# Mutating a nanobody against a Streptomyces winged helix-turn-helix transcriptional regulator

Target sequence: MGDAPSGATWGRVSHALFRAGRLHRVHAGTLLRRVGLYPGQEILLMLLWDEDHRAQADLIRALALDASTVTKMLQRLEQAGFITRSPSPTDRRASVVSLTDAGQALRDQVADLWHELEQDATTLLSEEETTAVTGILGKIEEGLQQRLPGDRDTDGPPARAEGSPRVG

Starting nanobody, numbered sequentially rather than by an antibody scheme: QVQLVESGGGLVQPRGSLRLSCAASGFTSLIKRMSWYRQAPGKEREMVSTIDISNGITNYSDSVKGRFTISRDNAKNTVYLHMNSLKPEDTAVYYCNALGYYINPWGQGTQVTVSS

The two are predicted to dock like this:
Amino acid sequence: MGDAPSGATWGRVSHALFRAGRLHRVHAGTLLRRVGLYPGQEILLMLLWDEDHRAQADLIRALALDASTVTKMLQRLEQAGFITRSPSPTDRRASVVSLTDAGQALRDQVADLWHELEQDATTLLSEEETTAVTGILGKIEEGLQQRLPGDRDTDGPPARAEGSPRVG
Amino acid sequence: QVQLVESGGGLVQPRGSLRLSCAASGFTSLIKRMSWYRQAPGKEREMVSTIDISNGITNYSDSVKGRFTISRDNAKNTVYLHMNSLKPEDTAVYYCNALGYYINPWGQGTQVTVSS
Repeated sequence: MGDAPSGATWGRVSHALFRAGRLHRVHAGTLLRRVGLYPGQEILLMLLWDEDHRAQADLIRALALDASTVTKMLQRLEQAGFITRSPSPTDRRASVVSLTDAGQALRDQVADLWHELEQDATTLLSEEETTAVTGILGKIEEGLQQRLPGDRDTDGPPARAEGSPRVG
Repeated sequence: QVQLVESGGGLVQPRGSLRLSCAASGFTSLIKRMSWYRQAPGKEREMVSTIDISNGITNYSDSVKGRFTISRDNAKNTVYLHMNSLKPEDTAVYYCNALGYYINPWGQGTQVTVSS
């Protein structure tokens, strides 16, 4: 079998997750651009819709993304008119992020786009298949979670990755 | 900024019972699943029980099925692990975990010791 040297032949589930995830992200991006957003920016807005007027450093810490990525997302949201950034009244070097009226109005629009994305993603699935796939993905999540190292921020005991796959 | 605080661990006799609690605070709307894991000395961390926040579906490892029950109080963002018929092999540090959009916080752990 002369398959390309990729993980597709070594990890069919892993590569299916990758391909489906990429297409899902492409479709999400197409829908989000209707309202001036890129994928990932709606997650930042969800934090602000939950609680507005957040320190930029707090938003960076709340997400599992590096600081430069979060900073670029905030810059783009500000340029699009959805947030503003201002100096903290207690620390002029720190920035406070606030929603504009346009950023507030996006909440319902983004919810509508997510509903459309869900319909697009599941259009070929039966009700039974939709239930089954969400269950199967949940099991994959728990299995990976069981094997991840401990959270460094909580100073918990480090988890060792015992029984890692061997390459002989 | 989701924080998890466990409580309820302690020393218990075999066949005894304990109830563990995990209280979530902060951006709790981001949480989609809450879980209990445990790790005994020299062993790999293992899943004990999970509960999906959206639909309430629970899951259990085979080693605890029928003895442990996970439940939640949505109003208080708190998940419980009701542990019955405890055995010495249940001795471990029990950790709470929350999983959701771009979040994966862990609690500090609570020690459960089942005396021989």

All structures and outcomes below were predicted by a model, and none was measured experimentally.

## 1. Thr50→Ala

The nanobody's Thr50, in CDR2, rested against target Glu142. The calculation favored alanine here, and this variant became the parent.

Ala50 kept that contact while the pose shifted. Binder Met47, Asn59 and Trp106 gained contacts with target Glu142, Lys139 and Pro157, respectively, and binder Arg33 lost a hydrogen bond to the target backbone. The smaller side chain may have let its neighbors settle closer.

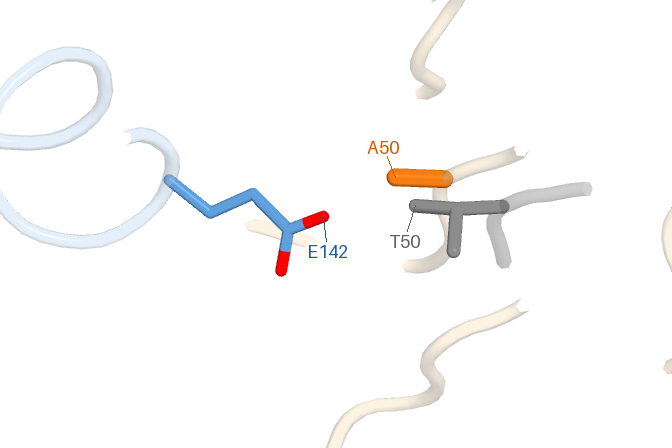
Thr50→Ala beside target Glu142, with the old side chain gray, the new one orange and the target blue. These views use one predicted model apiece and draw its polar contacts as dashes; the text goes by what most predictions agree on, which may be fewer bonds.

## 2. Asn97→Arg and Tyr102→Leu

In CDR3, Asn97 hydrogen-bonded to target Gln145, while Tyr102 lay against target Leu63, Ala64 and Leu65, sharing a backbone hydrogen bond with Ala64. The pair was strongly disfavored.

No reliable pose emerged. Arginine may have crowded its site, or leucine may have covered too little of the ring's surface.

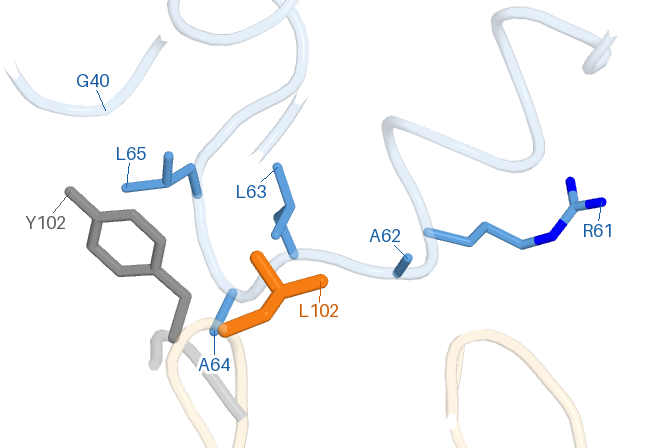
Tyr102→Leu near target Leu63, Ala64 and Leu65.

## 3. Leu30→Gly and Tyr102→Gln

Leu30, in CDR1, touched target Leu47, Ala62 and Leu63, adjoining the patch under binder Tyr102. The calculation disfavored this variant by a wide margin.

The nanobody could not be placed with confidence. Both mutations removed hydrophobic surface, plausibly leaving this nonpolar region poorly covered.

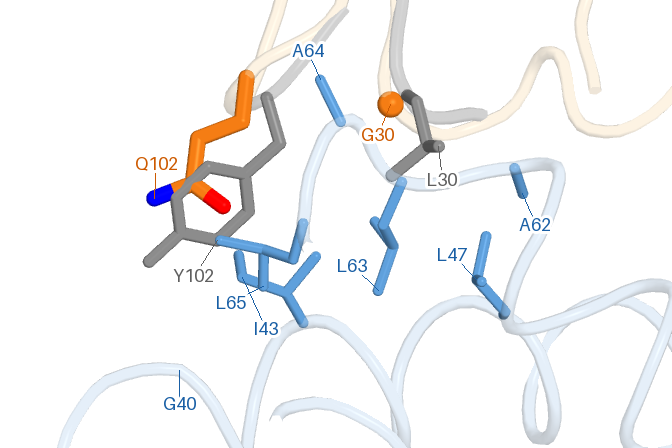
Leu30→Gly and Tyr102→Gln with target Leu47, Ala62, Leu63 and Ala64.

## 4. Arg33→Lys

Arg33, in CDR1, formed salt bridges with target Glu141 and Glu142 and packed against Gly138 and Glu142. Lysine was disfavored relative to the parent.

It kept both salt bridges but lost the packing. The pose shifted, costing binder Tyr102 its backbone hydrogen bond and binder Trp106 its contact with target Pro157. In this parent, preserving charge was apparently not enough.

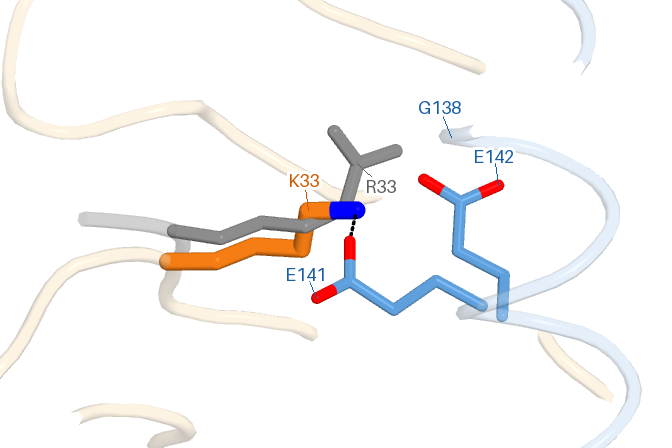
Arg33→Lys with target Gly138, Glu141 and Glu142.

## 5. Phe27→Lys and Leu99→Arg

Phe27, in CDR1, nestled among target Leu47, Arg54, Asp58, Leu59 and Ala62, and CDR3's Leu99 touched target Glu141. The two mutations were heavily disfavored.

The model found no convincing arrangement. Lysine probably suited a partly nonpolar site beside Arg54 poorly, although the new arginine could also have contributed.

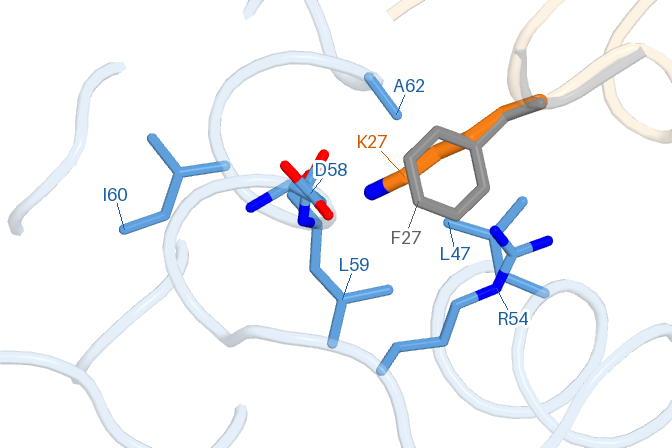
Phe27→Lys among target Leu47, Arg54, Asp58 and Ala62.

## 6. Asn59→Lys and Tyr102→Asn

Asn59, in CDR2, touched target Lys139 and hydrogen-bonded to Glu142, while binder Tyr102 covered the patch around target Leu63. The calculation strongly disfavored replacing them.

The binding geometry was left uncertain. Repulsion from Lys139 and loss of aromatic packing were both possible causes.

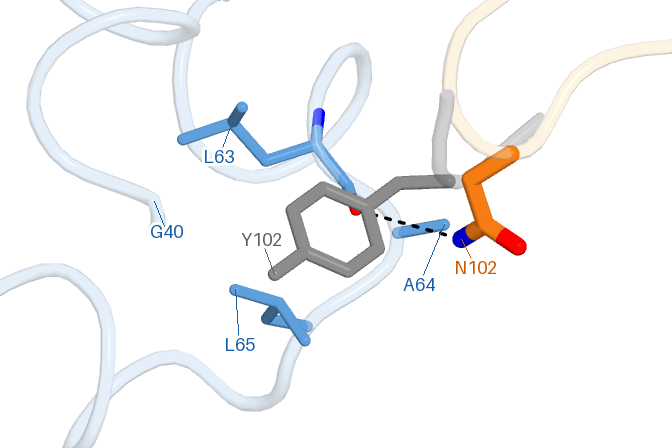
Tyr102→Asn beside target Leu63, Ala64 and Leu65.

## 7. Asn55→Ser and Asn97→Val

CDR2's Asn55 only grazed target Thr134, whereas binder Asn97 hydrogen-bonded to target Gln145. This variant was disfavored.

Ser55 made no lasting contact, and Val97 merely brushed Gln145. Binder Ser35 and Tyr37 gained hydrogen bonds to target Glu142, but binder Asn59 lost its bond there, and binder Arg45 lost its bond to the Gln145 backbone. The rearranged network probably failed to make up for the bonds removed.

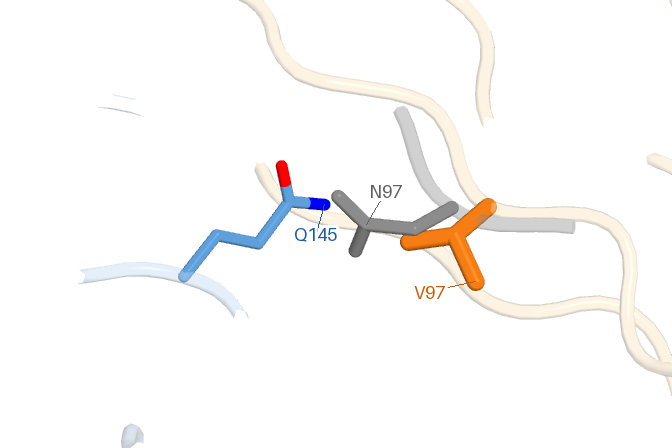
Asn97→Val next to target Gln145.

## 8. Phe27→Ile and Asn59→Gln

Binder Phe27 occupied the site between target Leu47 and Ala62, and binder Asn59 bonded to target Glu142. Together, the mutations were sharply disfavored.

There was no dependable pose to inspect. Branched isoleucine may have fitted worse than a flat ring, or the longer glutamine may have misplaced its amide.

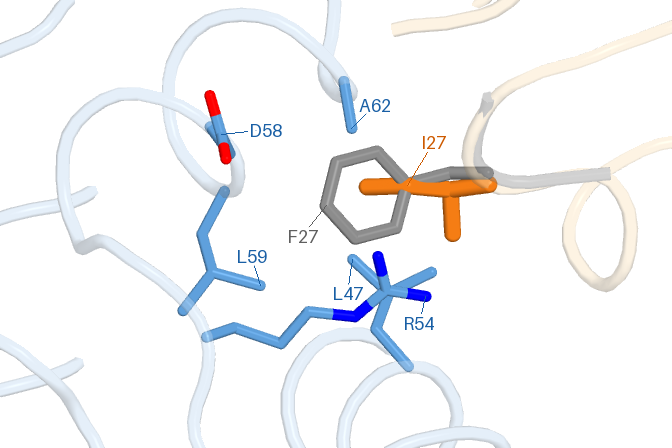
Phe27→Ile with target Leu47, Arg54, Leu59 and Ala62.

## 9. Leu30→Ile

Binder Leu30 sat against target Leu47, Ala62 and Leu63. Swapping it for its isomer was strongly disfavored by the calculation.

The complex was no longer confidently predicted. Because size and hydrophobicity hardly changed, this single mutation pointed to shape: isoleucine branches closer to the backbone, which may have disturbed the packing or the loop.

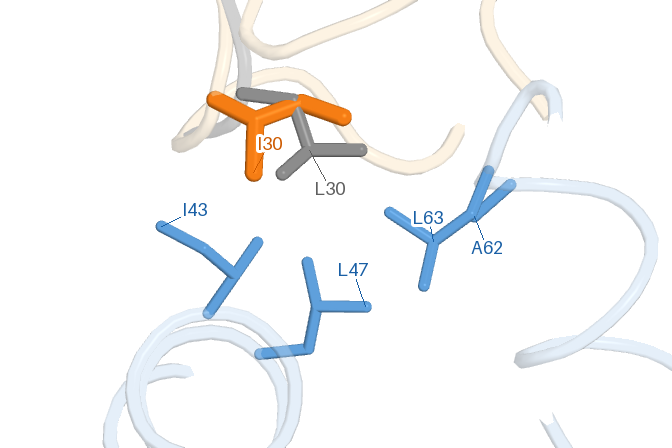
Leu30→Ile with target Ile43, Leu47, Ala62 and Leu63.

## 10. Leu30→Tyr and Ile103→Asn

Binder Leu30 met the nonpolar patch around target Leu47, while CDR3's Ile103 lightly touched target Ala62. The calculation greatly favored the parent over this variant.

No trustworthy placement resulted. Tyrosine may have been too bulky for a site suited to leucine, though its effect could not be separated from that of Asn103.

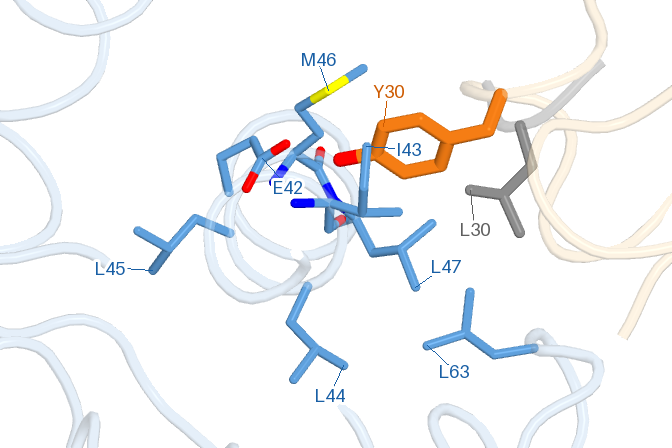
Leu30→Tyr near target Ile43, Met46, Leu47 and Leu63.

## 11. Ala50→Thr and Tyr102→Phe

Binder Ala50 touched target Glu142, and binder Tyr102 lay along target Leu63 to Leu65. Restoring threonine while removing the tyrosine hydroxyl was heavily disfavored.

The pose was unresolved. The reversion undid an earlier gain, but the hydroxyl may also have mattered, in a way the parent's contacts did not explain.

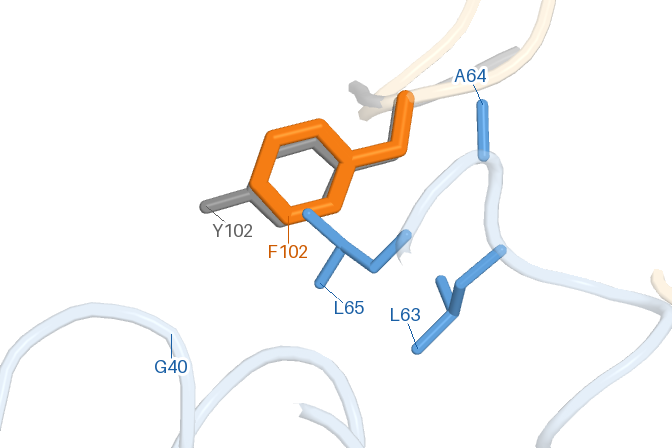
Tyr102→Phe with target Gly40, Leu63, Ala64 and Leu65.

## 12. Ser29→Asn and Tyr101→Ile

CDR1's Ser29 hydrogen-bonded to target Asp50, and CDR3's Tyr101 leaned on target Ile43. This combination was disfavored by a large margin.

The model could not settle on a complex. Asparagine may have been too large beside Asp50, or isoleucine too short to replace the ring.

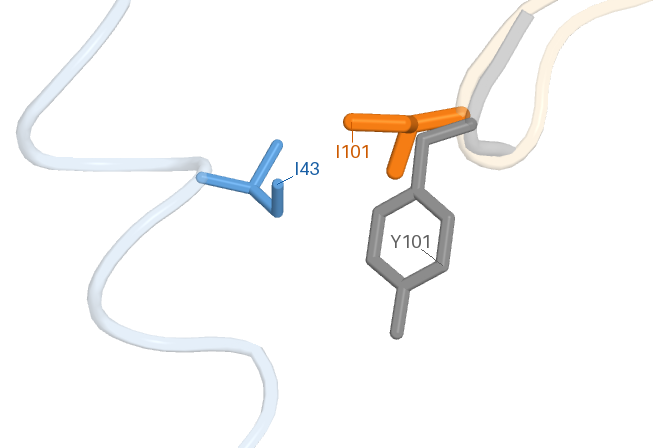
Tyr101→Ile beside target Ile43.

## 13. Lys32→Phe and Ala50→Lys

Lys32, in CDR1, skimmed target Met46, while binder Ala50 contacted target Glu142. The calculation strongly disfavored the pair.

No credible pose was obtained. Despite the nearby negative charge, position 50 may have lacked room for lysine, consistent with the preference for alanine over threonine. Phe32 could also have been responsible.

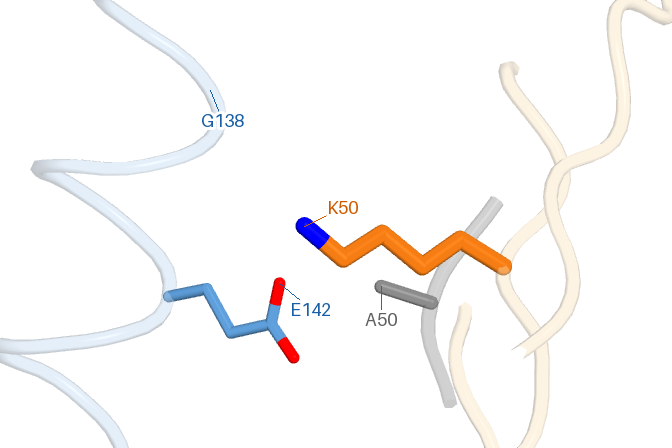
Ala50→Lys near target Gly138 and Glu142.

## 14. Lys32→Leu and Asn55→Asp

Binder Lys32 and Asn55 made only glancing contact with target Met46 and Thr134, respectively. The variant was favored and became the parent, retaining Ala50.

Leu32 had no steady partner, and Asp55 still only brushed Thr134. Binder Arg33, Ala50 and Asn59 stopped packing against target Glu142. These contacts did not explain the gain, which might have come from altered charge or loop preferences.

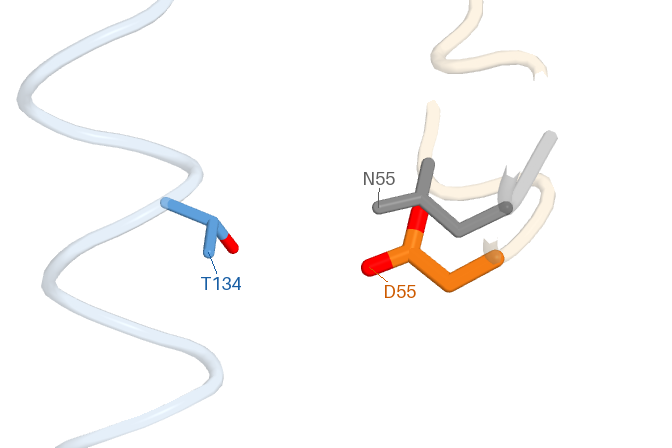
Asn55→Asp beside target Thr134.

## 15. Ser29→Ala and Arg33→Lys

In the new parent, Ser29 touched target Asp50 without a hydrogen bond, and binder Arg33 formed a salt bridge with target Glu142. The calculation favored this pair, and both mutations were carried forward.

Ala29 stayed against Asp50, while Lys33 paired with target Glu141. The pose shifted, and binder Tyr102 left target Leu65. Since Arg33→Lys alone had been disfavored earlier, either Ala29 or the changed background probably made the difference.

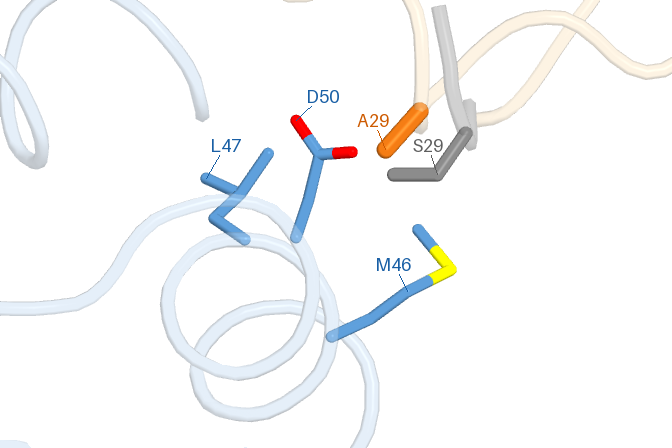
Ser29→Ala with target Met46, Leu47 and Asp50.

## 16. Phe27→Leu and Ala29→Leu

Binder Phe27 contacted target Leu47, Arg54, Asp58 and Ala62, with binder Ala29 against target Asp50. The two leucines were strongly disfavored.

The nanobody's position became uncertain. Leucine may have underfilled the ring's site, crowded Asp50, or both.

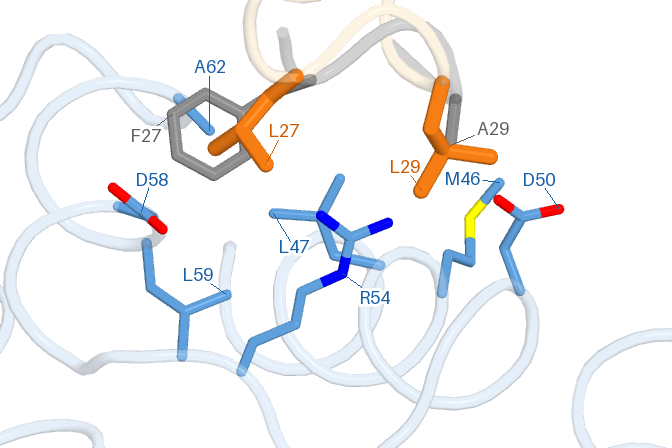
Phe27→Leu and Ala29→Leu with target Leu47, Asp50, Arg54 and Ala62.

## 17. Phe27→Met and Asn104→Leu

Binder Phe27 filled the same site beside target Leu47, and CDR3's Asn104 hydrogen-bonded to target Gln145. The calculation heavily disfavored this variant.

Met27 kept the ring's partners, but Leu104 made no stable contact. In the shifted pose, binder Arg45 and Asn97 also lost their bonds to Gln145, although binder Tyr37 gained one. Disruption of this polar cluster was a likely cause, though neither mutation was tested alone.

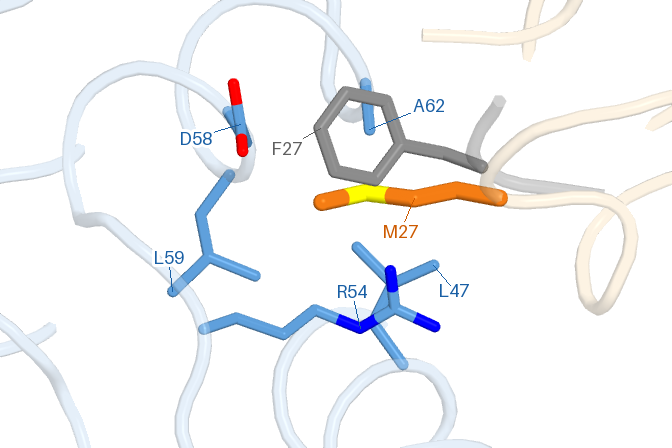
Phe27→Met among target Leu47, Arg54, Asp58 and Ala62.

## What the predictions favored

The best design was variant 15, carrying Ser29→Ala, Lys32→Leu, Arg33→Lys, Thr50→Ala and Asn55→Asp. It was strongly favored over the start, and its interface was predicted with moderate confidence.

Final sequence: QVQLVESGGGLVQPRGSLRLSCAASGFTALILKMSWYRQAPGKEREMVSAIDISDGITNYSDSVKGRFTISRDNAKNTVYLHMNSLKPEDTAVYYCNALGYYINPWGQGTQVTVSS

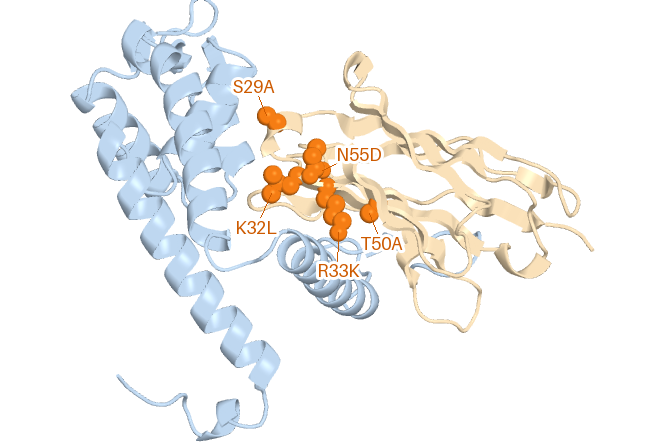
The final complex, with the target pale blue, the binder pale orange and the mutated side chains as orange spheres.

The predictions favored aromatic and nonpolar side chains over the target's Ile43, Met46, Leu47, Ala62 and Leu63, supplied by binder Phe27, Leu30, Tyr101 and Tyr102. Every variant altering one of these four was strongly disfavored, although only Leu30 was changed alone.

Around target Gln145, the preference was for hydrogen-bonding partners: binder Asn97 and Asn104, with framework Arg45 reaching the target backbone. Near target Glu141 and Glu142, favored binders kept a positive charge at position 33 and a small alanine at 50. Binder position 29 also stayed small, while peripheral positions 32 and 55 accepted change.

The calculations argued against reshaping Leu30, replacing the contacting aromatic rings, enlarging positions 29 or 50, and making Asn97 or Asn104 nonpolar, though most of that evidence came from paired mutations.